Mutating a minibinder against nicotinamidase

The target is nicotinamidase from Desulfobulbales.

Target sequence: MKRALILTDIQNDFLPGGALAVPEGDAILPFVVRLLRSGRSYDLLVVTQDWHPEGHGSFASSHEGAKPFQLGELGGNAQMLWPDHCIEGTDGARLAVEIEEVLAEQKAAGRPIHTVRKGQDSAVDSYSAFFDNARRHDTGLQAVLDKHDIEEVDVVGLALDYCVKYTALDAASLGFNTRVLLEGCRAVDPSSLELVLAEFADAGVAWIDGST

Starting binder: DEAEEQFEKAAERQIRRLMRLAVEVVESGEDPDVLPKVAQFYMEQMDEDQLEKFAELFTEALEENAEDFDEEELELLLRVRPLIYEFAEAMEQ

Backbone model:
Amino acid sequence: MKRALILTDIQNDFLPGGALAVPEGDAILPFVVRLLRSGRSYDLLVVTQDWHPEGHGSFASSHEGAKPFQLGELGGNAQMLWPDHCIEGTDGARLAVEIEEVLAEQKAAGRPIHTVRKGQDSAVDSYSAFFDNARRHDTGLQAVLDKHDIEEVDVVGLALDYCVKYTALDAASLGFNTRVLLEGCRAVDPSSLELVLAEFADAGVAWIDGST
Amino acid sequence: DEAEEQFEKAAERQIRRLMRLAVEVVESGEDPDVLPKVAQFYMEQMDEDQLEKFAELFTEALEENAEDFDEEELELLLRVRPLIYEFAEAMEQ
Repeated sequence: MKRALILTDIQNDFLPGGALAVPEGDAILPFVVRLLRSGRSYDLLVVTQDWHPEGHGSFASSHEGAKPFQLGELGGNAQMLWPDHCIEGTDGARLAVEIEEVLAEQKAAGRPIHTVRKGQDSAVDSYSAFFDNARRHDTGLQAVLDKHDIEEVDVVGLALDYCVKYTALDAASLGFNTRVLLEGCRAVDPSSLELVLAEFADAGVAWIDGST
Repeated sequence: DEAEEQFEKAAERQIRRLMRLAVEVVESGEDPDVLPKVAQFYMEQMDEDQLEKFAELFTEALEENAEDFDEEELELLLRVRPLIYEFAEAMEQ
């Protein structure tokens, strides 16, 4: 069976010093680099990026009086409001340099790589690599996975409780055998781990951790 | 069309996943409620036309592969049918 690896939003704004730094987010980098350089065979690499216009509706700065990390509203739905982050064309939206380097090695070695940019519509946030949060726009990722005869999907990246979670749930919902490699993930809220794993269990998403 | 073909490919994967899960549950002694939870998770994403097509594909797959399952595995898989009716009924006005 063929397997893809999804590298979720490993971007400068989610790393230490970035606009929306994920706690210990940079700790995933050695694991992900080792994974890509290991003898493990992935038939496809998928790289996702948050790619927001200035003034995106998920930004707290786009809502009068709102502060980052408050729950607000976008398009009539509950919406976590974020710091301005991953603005298209900025350094914050670029992949971590370690990831850019190892992806260049993989590309030179002939590994297929597909890039998904998401969150370009100011009126809706986009956590999942497959669909926006209103489920109106399909990114085309399912069609790419089908073209490569993918049946199994591993997910790593940032953040475990947002883009990683929603990407894994969407992959599972489409019938892919889905695993989350927890050593390659960090959460915006580390206390959310038990809740995230319960959602994975209910959806048939497996996970691998290094604690056993 | 292209959207219908894409749905059918997803449905075929979902059905293969359910069939493997039924075997894993019986062999490992895992919680048998995992299978209906996963099936329900699939159906929550479907509209009425998709659910009808899924039901058709699921029935065909069971008939074609019935000999590959023991009685316990098949009993688990047959529990998916009542869920299909529950979702179809909820969609009707």

All structures and effects on binding here are computed, and none is measured.

Step 1 is Arg16Leu/Arg17Gln/Arg20Phe/Tyr42His, and predicted affinity decreases sharply. In the starting binder, Arg16 and Arg20 on helix 1 form salt bridges with target Glu151, Arg17 hydrogen-bonds to the target's Gly204 backbone, and Tyr42 on helix 2 rests against target Ser173 and Gly175. The variant cannot be placed reliably. Removing both partners of Glu151 may contribute, but the four mutations cannot be separated. The starting design remains the baseline.

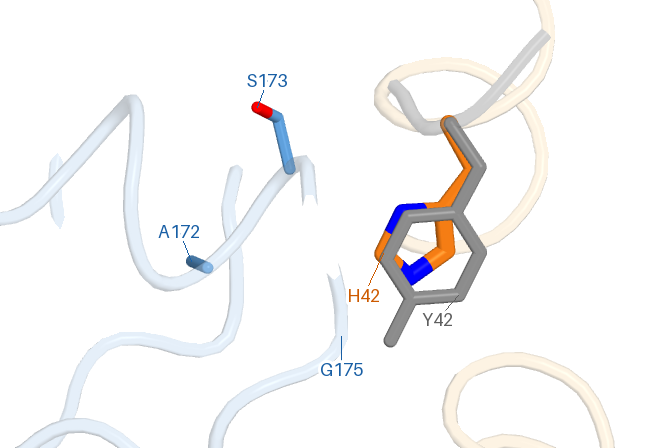
Tyr42His beside target Ala172, Ser173 and Gly175, with the old side chain gray, the new one orange and target residues blue. Here and below, any dashes link polar atoms that lie close in one sampled model; the discussion ignores those that don't recur across predictions.

Step 2, Arg16Lys/Phe41His/Tyr42Gln/Gln45His, is predicted to strengthen binding. Binder His41 keeps phenylalanine's packing against target Leu169, Ala172, Ser173 and Ala203 and adds a hydrogen bond to the Leu169 backbone, so a polar ring may suit this patch. Lys16 retains the salt bridge to target Glu151, His45 retains a hydrogen bond to target Arg135, and Gln42 gives up target Gly175. All four mutations enter the baseline.

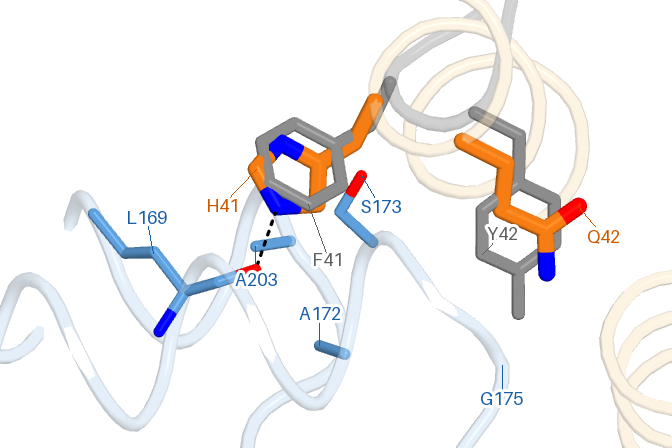
Phe41His/Tyr42Gln with target Leu169, Ala172, Ser173, Gly175 and Ala203.

With Arg20Gln/Gln42Met in step 3, predicted affinity increases. Binder residue 20 only grazes target Met1 before and after. Met42 lies against target Ser173 as glutamine did, perhaps shedding water more cheaply, and binder Arg17 gains contact with target Asn177. Neither mutation can be credited alone, and both carry forward.

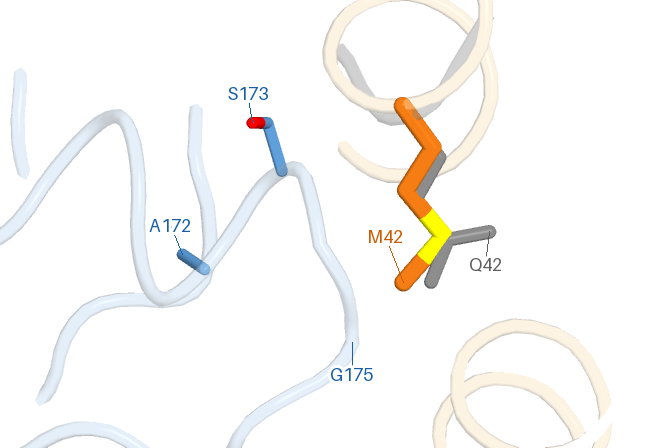
Gln42Met near target Ala172, Ser173 and Gly175.

Step 4 tries Val38Glu/His41Gln, which is predicted to weaken binding. Gln41 touches only target Ala203, losing the ring's wider packing and its hydrogen bond to target Leu169. Glu38 keeps valine's contact with Ala203 and reaches target Gly204, but its charge may be unwelcome near target Asp202. The baseline stays.

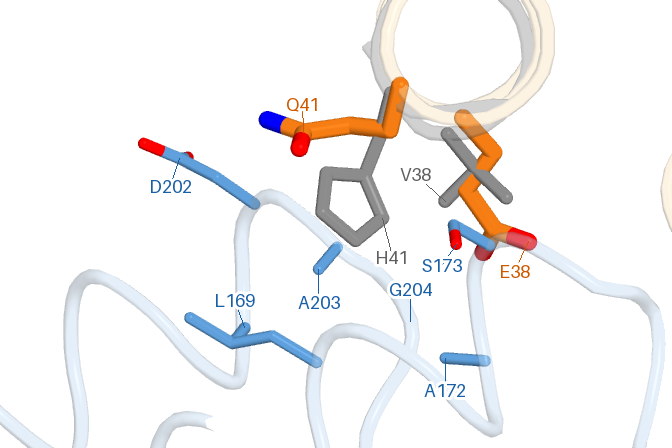
Val38Glu/His41Gln with target Leu169, Ser173, Asp202, Ala203 and Gly204.

In step 5, Gln14Arg/Pro82Glu increases predicted affinity. Like glutamine, Arg14 hydrogen-bonds to the target's Ser173 backbone and lies along Leu174 and Gly175. Binder residue 82 has no lasting target contact in either form, so the mutated residues' contacts do not explain the gain. New backbone-involving hydrogen bonds elsewhere may help, linking binder Lys9 to target Asp146 and binder His41 to target Ser173. This becomes the baseline.

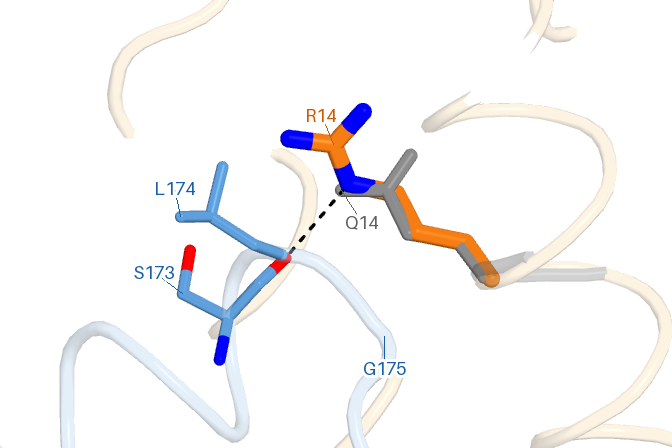
Gln14Arg beside target Ser173, Leu174 and Gly175.

Step 6 is Arg13Met/Lys16Met, and predicted affinity decreases greatly. In the baseline, Arg13 forms a salt bridge with target Asp146, hydrogen-bonds to the Leu174 backbone and covers Gly175 and Phe176, while Lys16 pairs with target Glu151. Methionine is long but uncharged, which may be why no reliable bound arrangement emerges. Both mutations are dropped.

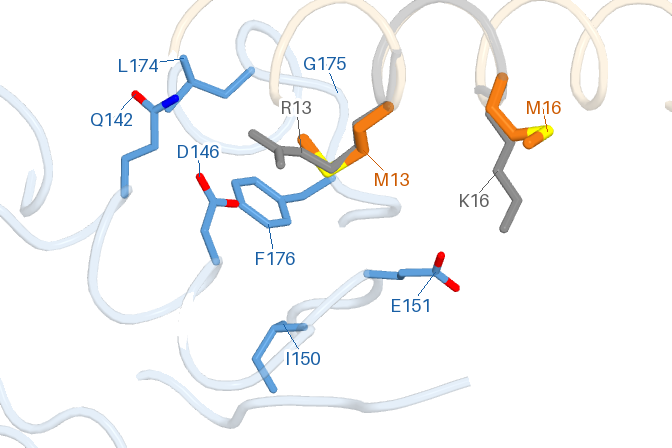
Arg13Met/Lys16Met laid onto the earlier pose, with target Asp146, Glu151 and Leu174.

Ala10Ile/Arg17Trp, step 7, is predicted to weaken binding severely. Binder Ala10 only brushes target Gln142 and Leu174, and Arg17 leans on target Asn177. Both replacements add hydrophobic bulk that could crowd helix 1 off the surface, though the variant's placement is too uncertain to show this. Neither is kept.

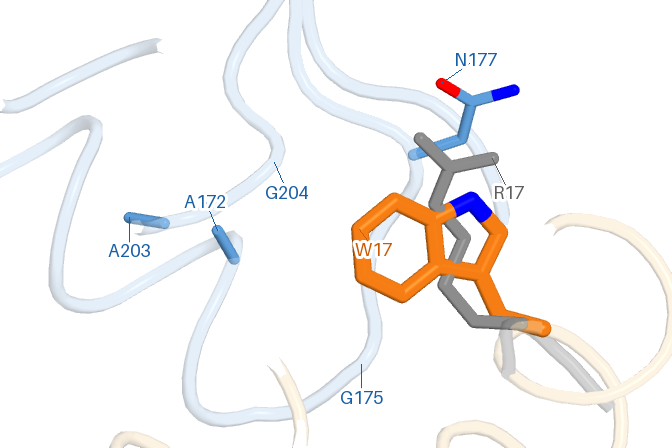
Arg17Trp laid onto the earlier pose, with target Gly175, Asn177 and Gly204.

For step 8, Arg14Ile/Lys37His, predicted affinity decreases. Ile14 still contacts target Leu174 and Gly175, but its side chain cannot hydrogen-bond to Ser173, and binder His41 also loses its bond there. Binder residue 37 goes from a salt bridge with target Asp202 to a glancing contact. These polar losses probably account for the result, and the baseline holds.

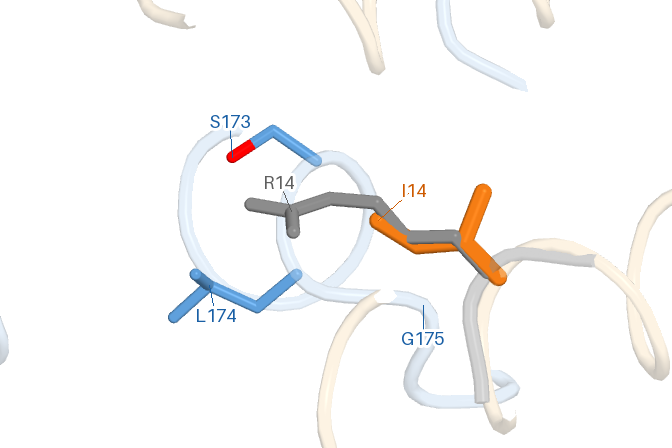
Arg14Ile beside target Ser173, Leu174 and Gly175.

Step 9 introduces Gln6Tyr/Arg17Leu and is predicted to weaken binding. Binder residue 6 shifts its packing from target Gln142 to Ala143 and gains a backbone hydrogen bond with Gln142. The shorter Leu17 loses target Asn177, and binder Arg14 loses target Gly175, suggesting a looser fit along helix 1. The pair is discarded.

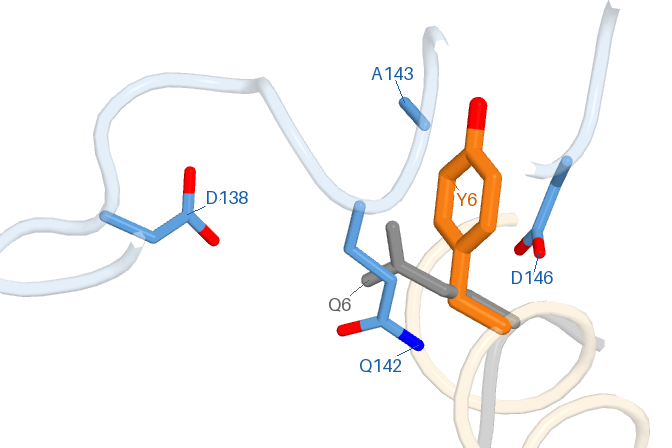
Gln6Tyr near target Asp138, Gln142, Ala143 and Asp146.

Step 10, Lys16Arg/Lys37His, leaves predicted affinity essentially unchanged. Arg16 preserves the salt bridge to target Glu151. His37 touches target Asp202 without lysine's salt bridge, and binder His45 loses its hydrogen bond to target Arg135. Unless the mutations offset each other, the Asp202 bridge matters little, which points toward Ile14 as the main cost in step 8. The baseline is retained.

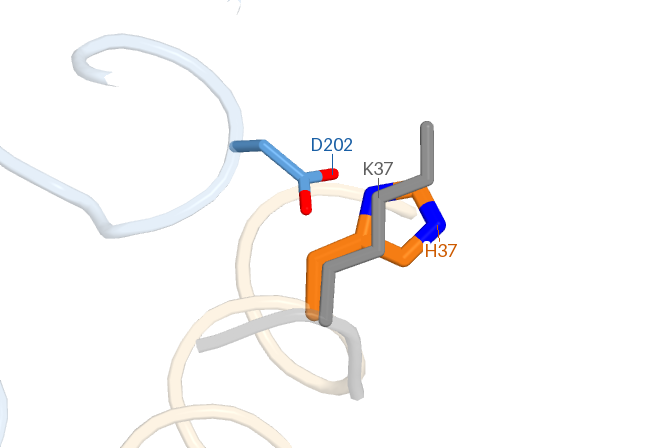
Lys37His beside target Asp202.

With Arg14Gln/Met42Tyr in step 11, predicted affinity decreases. Both mutations restore starting residues. Gln14 still bonds to the target's Ser173 backbone but leaves Gly175, which Tyr42 now reaches. Binder His41 again loses its backbone hydrogen bond with Ser173, hinting that Arg14 helps seat both helices there. Neither reversion is kept.

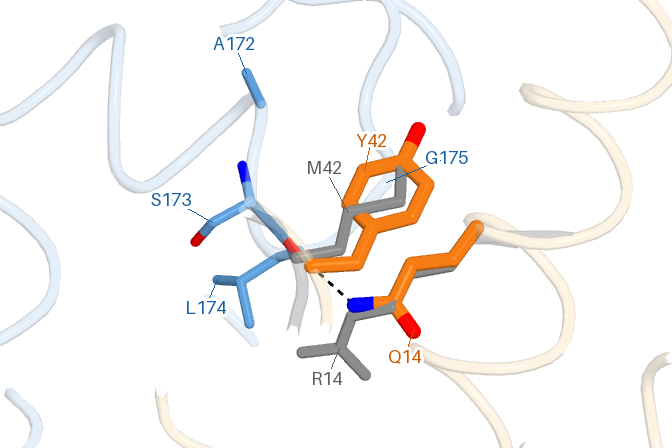
Arg14Gln/Met42Tyr with target Ala172, Ser173, Leu174 and Gly175.

Step 12 is Arg13Glu/Lys37Asn, which is predicted to weaken binding greatly. It removes the positive partners of target Asp146 and Asp202, and no dependable complex results. Glu13 would probably repel Asp146. Together with steps 6 and 10, this suggests that Arg13 is the larger loss. The baseline stands.

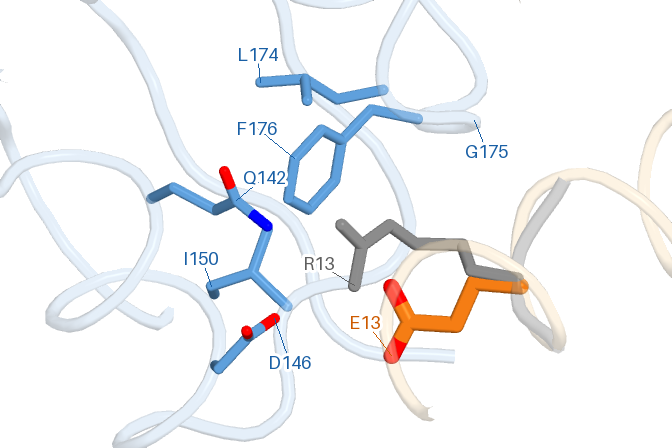
Arg13Glu laid onto the earlier pose, with target Asp146, Leu174 and Phe176.

In step 13, Arg14Tyr/Lys16Tyr/Arg17His/His41Ile decreases predicted affinity steeply. The outgoing side chains supply hydrogen bonds to target Ser173 and Leu169, the Glu151 salt bridge and packing against Asn177. The variant has no trustworthy placement, so the loss cannot be traced to one position. It is set aside.

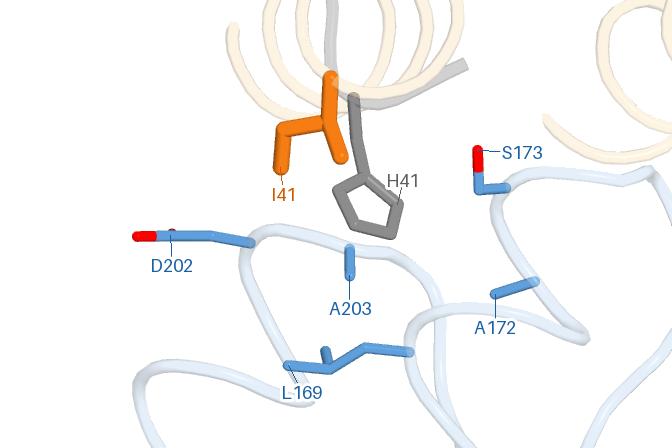
His41Ile laid onto the earlier pose, with target Leu169, Ala172, Ser173 and Ala203.

Step 14, Lys9Ala/His41Ser/Met42Gly/His45Trp, brings a large decrease in predicted affinity. Ala9 loses target Asp146, Ser41 keeps only target Ala203, and Gly42 scarcely meets target Ser173. Trp45 rests on target Arg135 without histidine's hydrogen bond. The three smaller residues probably strip away more than scattered new contacts replace. None carries forward.

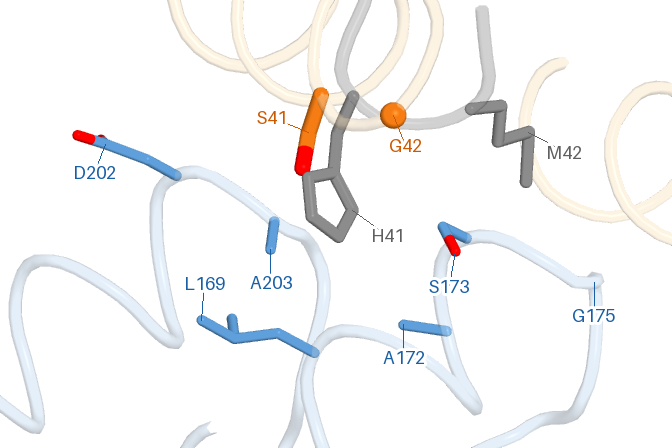
His41Ser/Met42Gly with target Leu169, Ala172, Ser173 and Ala203.

Step 15 is Lys16Gly/His41Arg, and binding is predicted to weaken. Gly16 has no side chain to pair with target Glu151 and may also destabilize helix 1. Arg41 contacts only target Ala203, suggesting that a flexible hydrogen-bond donor cannot stand in for the compact ring. The baseline is unchanged.

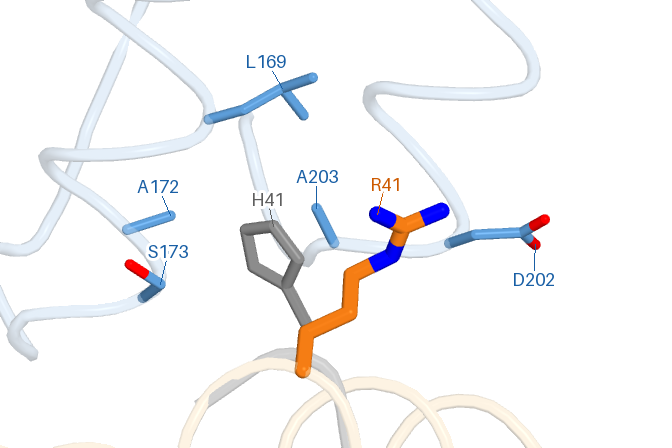
His41Arg with target Leu169, Ala172, Ser173, Asp202 and Ala203.

The best design comes from step 5, with predicted affinity far above that of the start. It carries Gln14Arg/Arg16Lys/Arg20Gln/Phe41His/Tyr42Met/Gln45His/Pro82Glu.

Final binder: DEAEEQFEKAAERRIKRLMQLAVEVVESGEDPDVLPKVAQHMMEHMDEDQLEKFAELFTEALEENAEDFDEEELELLLRVRELIYEFAEAMEQ

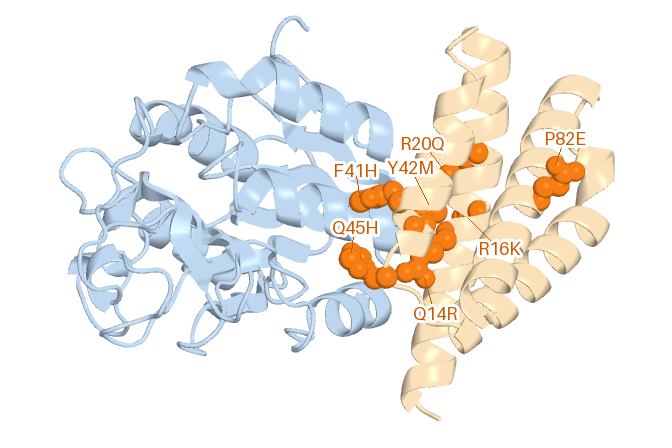
The final complex, with the target pale blue, the binder pale orange and side chains that differ from the start as orange spheres.

The predictions favor a positively charged face on binder helix 1, although every step combines mutations and single-position preferences remain inferences. Arg13 pairs with target Asp146, lysine or arginine at 16 pairs with target Glu151, and Arg13 and Arg14 donate hydrogen bonds to the target backbone at Leu174 and Ser173. Binder Lys9 and Arg17 support this face from either end.

On helix 2, the predictions favor histidine at 41, which both packs broadly and bonds to the target's Leu169 backbone. Methionine at 42 and histidine at loop position 45 accompany it, against target Ser173 and Arg135 respectively. The charges at binder positions 20 and 37 appear more dispensable. The changes to avoid, each part of a variant with lower predicted affinity, are removing positive charge at 13, 14 or 16, placing large hydrophobic residues at 10 and 17, and replacing His41 with glutamine, serine, arginine or isoleucine.